# Mutating a nanobody against a response regulator receiver protein

The starting design is a 119-residue nanobody set against the helical face and neighboring loops of a response regulator receiver protein from Desulfovibrionaceae. Every structure and effect here is predicted, and no binding measurements are involved.

Target sequence: MATRKNVMIVEDEAITAMYLQKEISGMGLNVCCVADTGRKAIDYASSNQVDVILMDIRLKDNIDGINAAMIINNNIPVIFHTAFADEETMARASQTRPVAILEKPASLAQIRESISRALKKN

Starting nanobody: EVQLVESGGGLVQPGGSLRLSCAASGRNVRLLVAGWFRQAPGQEREFVALIFFSDGSTDYSDSAKGRFTISRDNAKNTVYLQMNSLKPEDTGVYFCAALNGDYGLREYWGQGTQVTVSS

Co-folded model of the target and the binder:
């Protein structure tokens, strides 16, 4: 018996988040949460089943996506989808051992491939 | 690059109407989704409406439903917001935003156009 996989989108740019939600739902996946802050992402992941996180690094609150991933720290695969990141930020992100770090603007194909890869590893 | 230019803002009395336009120009304009956000002084920017270019589907904030209509002209790469039954609380700077799919997902924003609803 197969259940739909749960994807959390963490993105504070509303147009991008709404587009991704539509496209990921079209893959037959369940977008269980769209969070625009690191705190919301942490809170949701602590109380709900999440199978993969598509995570922006820069978010509106004082908790960036890297810190959110470290705090969640429950073996949920993370895919970072972020704009510009300097070497220090990229080194921090890599310490969380993400499935991928996609620099914006990433193509929809890259995002789909990364999600598929994340779901296969579990 | 893609540039978004808003127009159509202005001063209007409560109950009046305005039509905002957002024209996308530049190289490789391939809009995937476009929409409108607004910001009143001292407030955070809030979602108003968006339209998906692939199938024309739309989404609206609760405050916009029934009063505002978003539409598009694919040939002109232009998005419109028809605002009816305007209220003082609709006052703010209205920003156009769009996601362009020219080898990646790039989000662009206009500079904003002022809408003032006052007696």
């Amino acid at each position: 018996m197969a259940t739909r996989k749960n994807v959390m989108i963490v993105e504070d740019e509303a147009i991008t988040a709404m587009y991704l939600q539509k496209e990921i739902s079209g893959m037959g996946l369940n977008v269980c949460c769209v969070a625009d802050t690191g705190r919301k992402a942490i809170d949701y992941a602590s109380s709900n089943q999440v199978d993969v996180i598509l995570m922006d690094i820069r978010l509106k609150d004082n908790i960036d996506g890297i810190n959110a991933a470290m705090i969640i720290n429950n073996n949920i695969p993370v895919i970072f989808h972020t704009a510009f990141a300097d070497e220090e930020t990229m080194a921090r992100a890599s310490q969380t051992r993400p499935v991928a770090i996609l620099e914006k603007p990433a193509s929809l194909a890259q995002i789909r491939e990364s999600i598929s890869r994340a779901l296969k590893k579990n | 690059e893609v540039q978004l230019v808003e127009s159509g803002g202005g001063l209007v009395q409560p109950g009046g109407s305005l039509r905002l336009s957002c024209a996308a120009s530049g190289r490789n304009v391939r809009l995937l989704v476009a929409g409108w956000f607004r910001q009143a002084p001292g407030q955070e920017r809030e979602f108003v409406a968006l339209i998906f270019f692939s199938d024309g589907s739309t989404d609206y904030s609760d405050s916009a439903k029934g009063r505002f209509t978003i539409s598009r002209d694919n040939a002109k790469n232009t998005v419109y917001l028809q605002m009816n039954s305007l209220k003082p609380e609709d006052t703010g700077v209205y920003f156009c935003a769009a996601l362009n799919g020219d080898y990646g997902l790039r989000e662009y924003w206009g500079q904003g156009t002022q809408v003032t609803v006052s007696s």

Numbering runs sequentially along each chain, without an antibody scheme. The binder's framework, CDR1 and CDR3 enclose target Ala14, Ile15, Met18 and Tyr19. CDR2 forms a salt bridge with target Lys22, and binder Glu107 hydrogen-bonds to target Thr16. Each variant is made from the incumbent, the best design so far, and compared with it.

## 1. Binder Leu99 and Glu107

Leu99 to Asn with Glu107 to Thr: the binder is likely far looser. No reliable pose emerges. Leu99 had rested on target Tyr19 and Glu107 had bonded to target Thr16, so losing either a nonpolar contact or a carboxylate could be responsible.

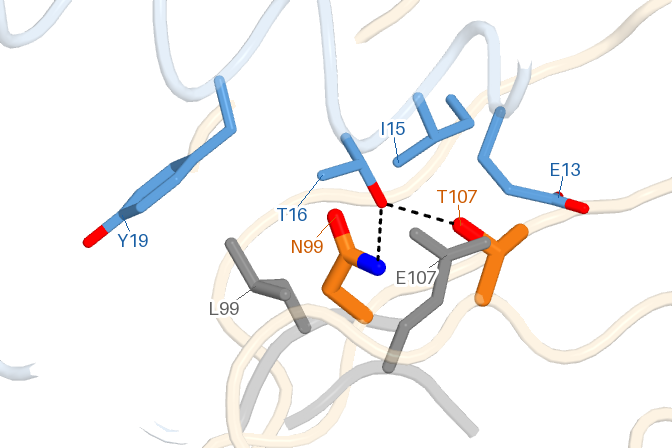
Glu107 to Thr and Leu99 to Asn near target Glu13, Ile15, Thr16 and Tyr19, with old side chains gray, new ones orange and target residues blue. These views use one predicted model apiece and draw its polar contacts as dashes; the text goes by what most predictions agree on, which may be fewer bonds.

## 2. Binder Gly35 and Leu50

With Gly35 to Lys and Leu50 to Phe, the nanobody is predicted to bind much more loosely. The model cannot place it with confidence. Gly35 grazed target Ile15 and Leu50 lay against target Met18; larger side chains may crowd this nonpolar patch.

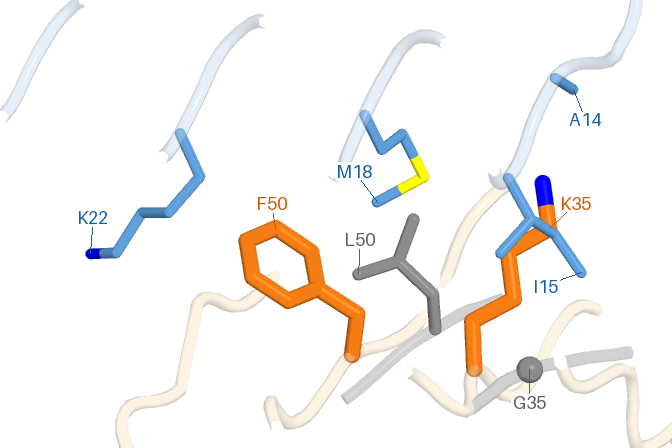
Leu50 to Phe and Gly35 to Lys near target Ala14, Ile15, Met18 and Lys22.

## 3. Binder Leu105 and Glu107

If the binder takes on Leu105 to Met and Glu107 to Asp, its engagement will likely be enhanced. Flexible Met105 keeps target Tyr19 and adds His81, Lys104 and Pro105, while its backbone hydrogen bond moves from target Ala106 to Thr16.

Asp107 bonds to the backbone of target Ala14, Ile15 and Thr16, where Glu reached only Thr16. A short carboxylate plausibly suits the exposed amides at the start of this helix, despite the like charge of target Glu13. Both mutations carry forward.

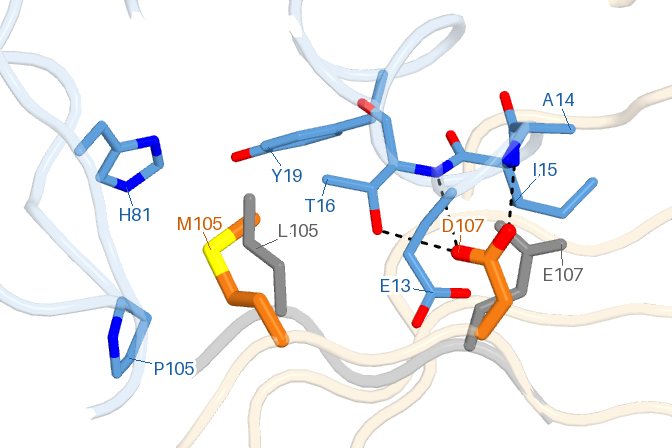
Glu107 to Asp and Leu105 to Met near target Glu13 through Thr16, Tyr19 and His81, with the old binder overlaid on the new pose.

## 4. Binder Phe52 and Asp107

Once Phe52 to Glu and Asp107 to Leu are made, the predicted interaction is severely undermined. No dependable pose remains. Leucine's side chain cannot accept Asp107's hydrogen bonds, and glutamate removes the ring that lay on target Met18 and Lys22.

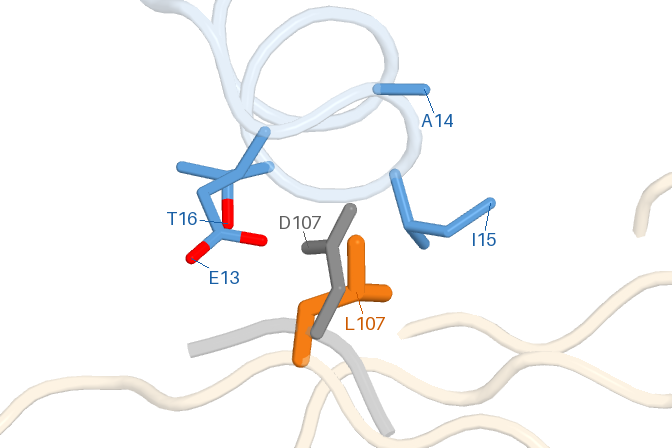
Asp107 to Leu near target Glu13 through Thr16, overlaid on the earlier design's pose.

## 5. Binder Ser54 and Gly101

Ser54 to Gly with Gly101 to Pro: the binder is likely on par with the incumbent, which stays. Position 54 loses a faint touch on target Glu23, and Pro101 skims target Pro105 as glycine did. Both seem peripheral.

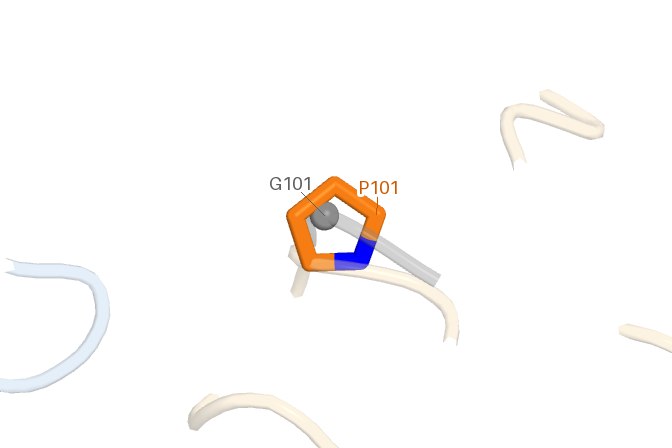
Gly101 to Pro, with no target residue close enough to draw.

## 6. Binder Asp55 and Tyr103

With Asp55 to Leu and Tyr103 to Asn, binding is predicted to be looser. Asp55's salt bridge to target Lys22 disappears, as do Tyr103's packing and hydrogen bond with target Glu103. Neither replacement holds a steady contact, and binder Met105 leaves target Tyr19 and His81.

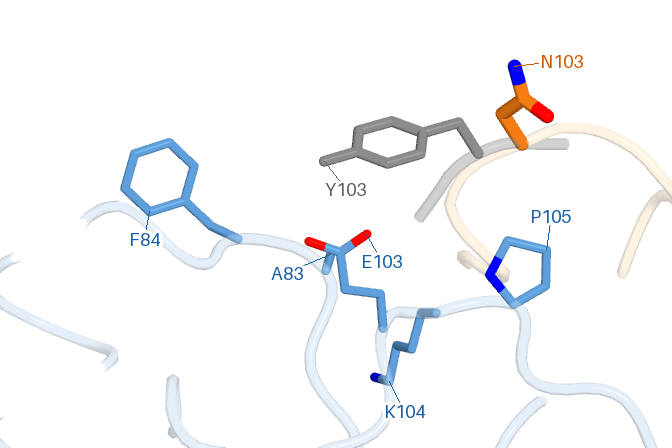
Tyr103 to Asn near target Ala83, Phe84, Glu103, Lys104 and Pro105.

## 7. Binder Gly104 and Met105

Given Gly104 to Ser and Met105 to Leu, engagement will likely be impaired. Ser104 loses glycine's light touches on the target loops. Leu105 meets only target Ala83 and Lys104, while binder Leu99 slips off target Ile15 and Thr16. Either mutation may reshape CDR3.

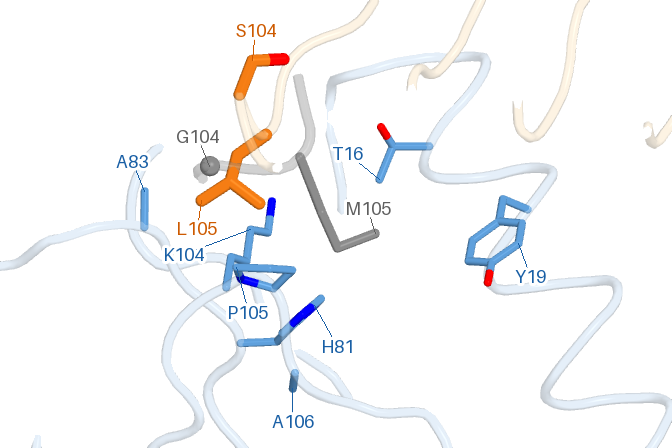
Met105 to Leu and Gly104 to Ser near target Thr16, Tyr19, His81, Ala83 and Lys104.

## 8. Binder Leu32 and Phe52

After Leu32 to Phe and Phe52 to Leu, the modelled interaction is greatly weakened. Phe32 still meets target Tyr19, but Leu52 keeps target Lys22 and loses Met18. Binder Asp55 and Ser57 both release that lysine, suggesting that CDR2 shifts.

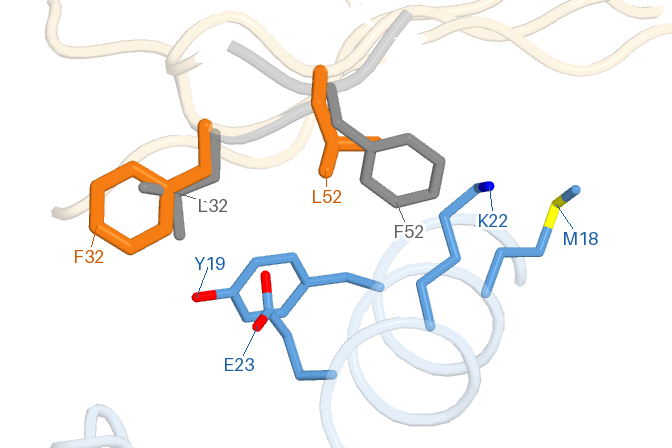
Phe52 to Leu and Leu32 to Phe near target Met18, Tyr19, Lys22 and Glu23.

## 9. Binder Met105 and Asp107

Met105 to Phe with Asp107 to Glu: the binder is likely looser. Phe105 reaches target Leu20 and Ile111 but gives up Lys104, Pro105 and the bond to Thr16. Glu107 loses its bonds to the target backbone, which the new nonpolar contacts apparently cannot offset.

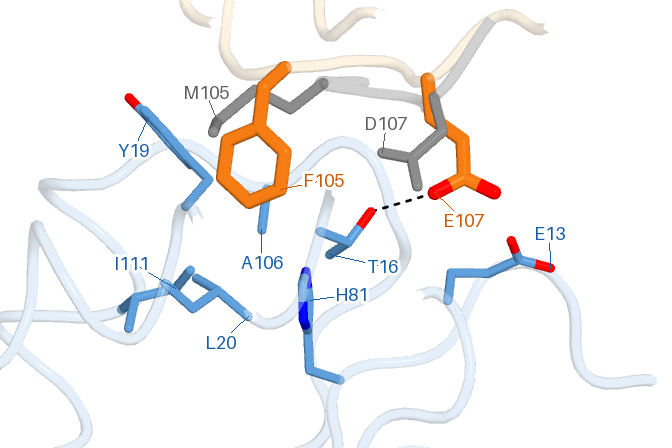
Met105 to Phe and Asp107 to Glu near target Glu13, Thr16, Leu20, His81 and Ile111, with the old binder overlaid on the new pose.

## 10. Binder Val33 and Ser54

With Val33 to Ile and Ser54 to Leu, the nanobody is expected to bind less tightly. Ile33 meets target Ile15 and Tyr19 as valine did, and Leu54 finds no stable partner. Binder Leu99 loses target Ile15 and Met105 loses its bond to target Thr16, perhaps because extra bulk nudges CDR3.

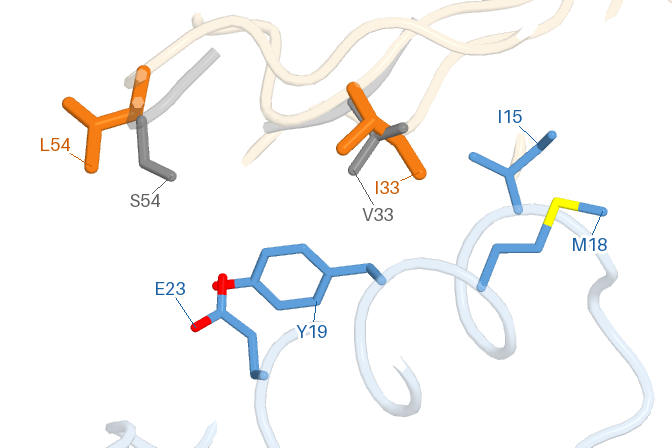
Val33 to Ile and Ser54 to Leu near target Ile15, Met18, Tyr19 and Glu23.

## 11. Binder Leu99 and Tyr103

If the binder takes on Leu99 to Lys and Tyr103 to Ser, engagement will likely be badly impaired. Lys99 retains target Thr16 and Tyr19 but loses Ile15, bringing charge to a largely nonpolar site. Ser103 seems too short to reach target Glu103.

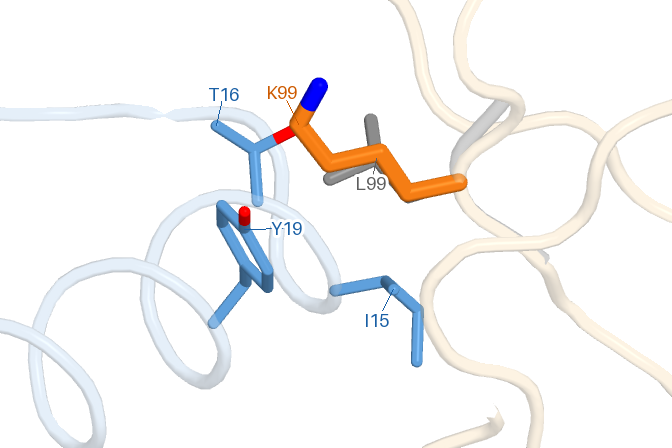
Leu99 to Lys near target Ile15, Thr16 and Tyr19.

## 12. Binder Ala97 and Gly104

Once Ala97 to Leu and Gly104 to Phe are made, the computed interaction is sharply undermined. There is no trustworthy pose to inspect. Ala97 sat against target Ile15 and Gly104 beside target Ala83, Lys104 and Pro105, so either site may lack room.

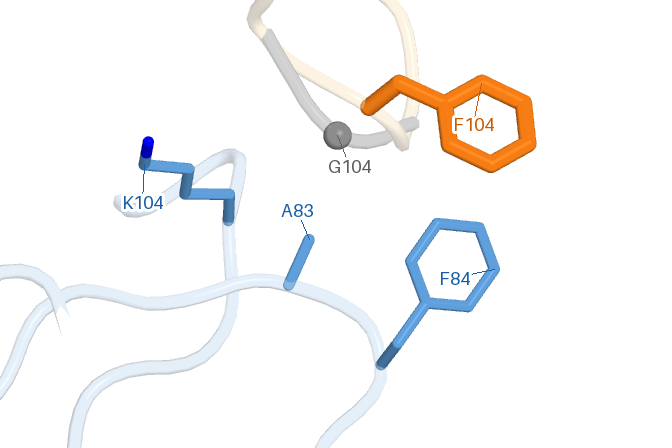
Gly104 to Phe near target Ala83, Phe84 and Lys104.

## 13. Binder Ser54 and Asp107

Ser54 to Gly with Asp107 to Glu: the binder is likely looser. Glu107 keeps aspartate's contacts here, but binder Val33 loses target Tyr19, Leu99 loses target Ile15, and Met105 loses its bond to target Thr16. Since Gly54 was tolerated in variant 5, the longer acid is the likelier cause.

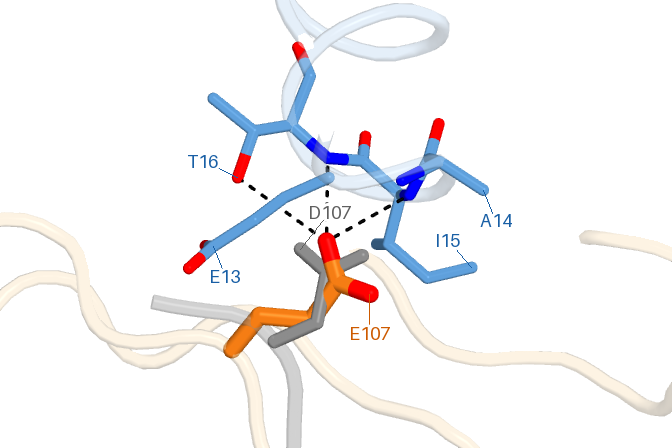
Asp107 to Glu near target Glu13, Ala14, Ile15 and Thr16.

## 14. Binder Val33 and Phe52

With Val33 to Ala and Phe52 to His, the nanobody is predicted to bind more tightly. Ala33 leaves target Tyr19 and only brushes Ile15; His52 keeps target Lys22 but leaves Met18. Meanwhile, binder Leu50 gains target Ile15 and Phe37 moves from target Met18 to Ala14.

Smaller side chains may let the surfaces settle together, though the contacts do not clearly explain the gain. Both mutations join the incumbent.

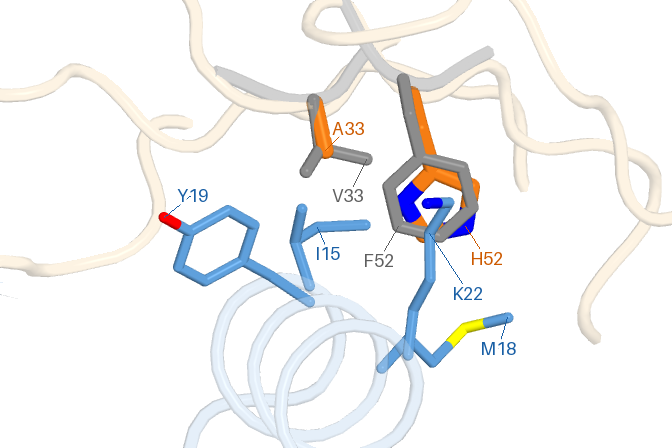
Phe52 to His and Val33 to Ala near target Ile15, Met18, Tyr19 and Lys22.

## 15. Binder Met105 and Asp107

If this incumbent takes on Met105 to Phe and Asp107 to Glu, engagement will likely be impaired. Phe105 keeps methionine's packing partners but loses the backbone bond to target Thr16. Glu107 drops its bonds to target Glu13 and the Thr16 side chain, so weaker polar anchoring may be the cost.

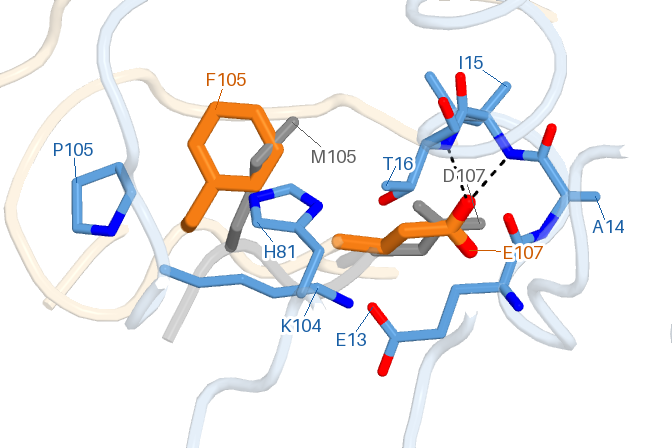
Met105 to Phe and Asp107 to Glu near target Glu13 through Thr16, His81, Lys104 and Pro105.

## 16. Binder Ser57 and Met105

Once Ser57 to Glu and Met105 to Arg are made, the predicted interaction is about the same. Glu57 turns a faint touch on target Lys22 into a salt bridge, while Arg105 trades methionine's contacts for target Ala83 alone. Gain and loss may cancel, and the incumbent stays.

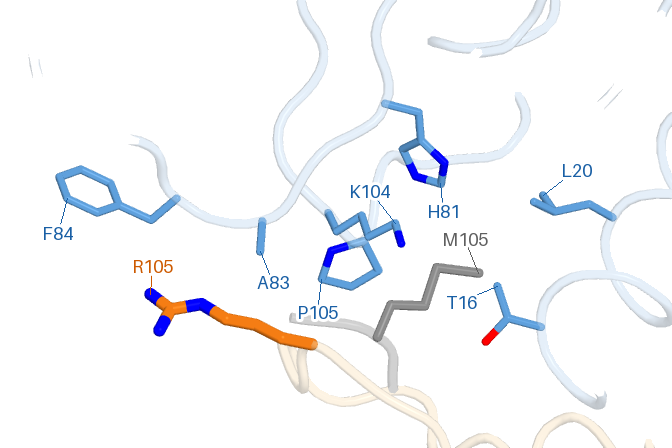
Met105 to Arg near target Thr16, Leu20, His81, Ala83, Phe84, Lys104 and Pro105.

## The final design

Variant 14 is the best overall, carrying Val33 to Ala, Phe52 to His, Leu105 to Met and Glu107 to Asp. It has a confidently modelled interface and is predicted to bind far better than the start.

Final nanobody: EVQLVESGGGLVQPGGSLRLSCAASGRNVRLLAAGWFRQAPGQEREFVALIHFSDGSTDYSDSAKGRFTISRDNAKNTVYLQMNSLKPEDTGVYFCAALNGDYGMRDYWGQGTQVTVSS

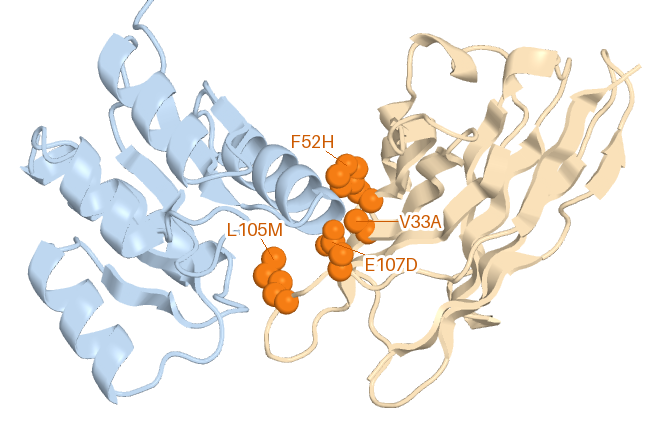
The final complex, with the target pale blue, the binder pale orange and side chains that differ from the start as orange spheres.

## What this target wants

Mutations came in pairs, so individual preferences are inferences. The predictions favor a short acid, binder Asp107, against the backbone of target Ala14 through Thr16. They also favor flexible Met105 between target Tyr19, His81 and Pro105, although Arg is tolerated alongside Glu57.

Target Ile15, Met18 and Tyr19 suit nonpolar partners, supplied by binder Leu32, Phe37, Phe47, Leu50 and Leu99. At the edges, the predictions favor an acid at binder position 55 for target Lys22, His52 together with small Ala33, and Tyr103 reaching target Glu103.

In the binder, they argue against added bulk at positions 33, 35, 97 and 104, polar replacements for Leu99, smaller side chains at 103, and lengthening or removing the acid at 107.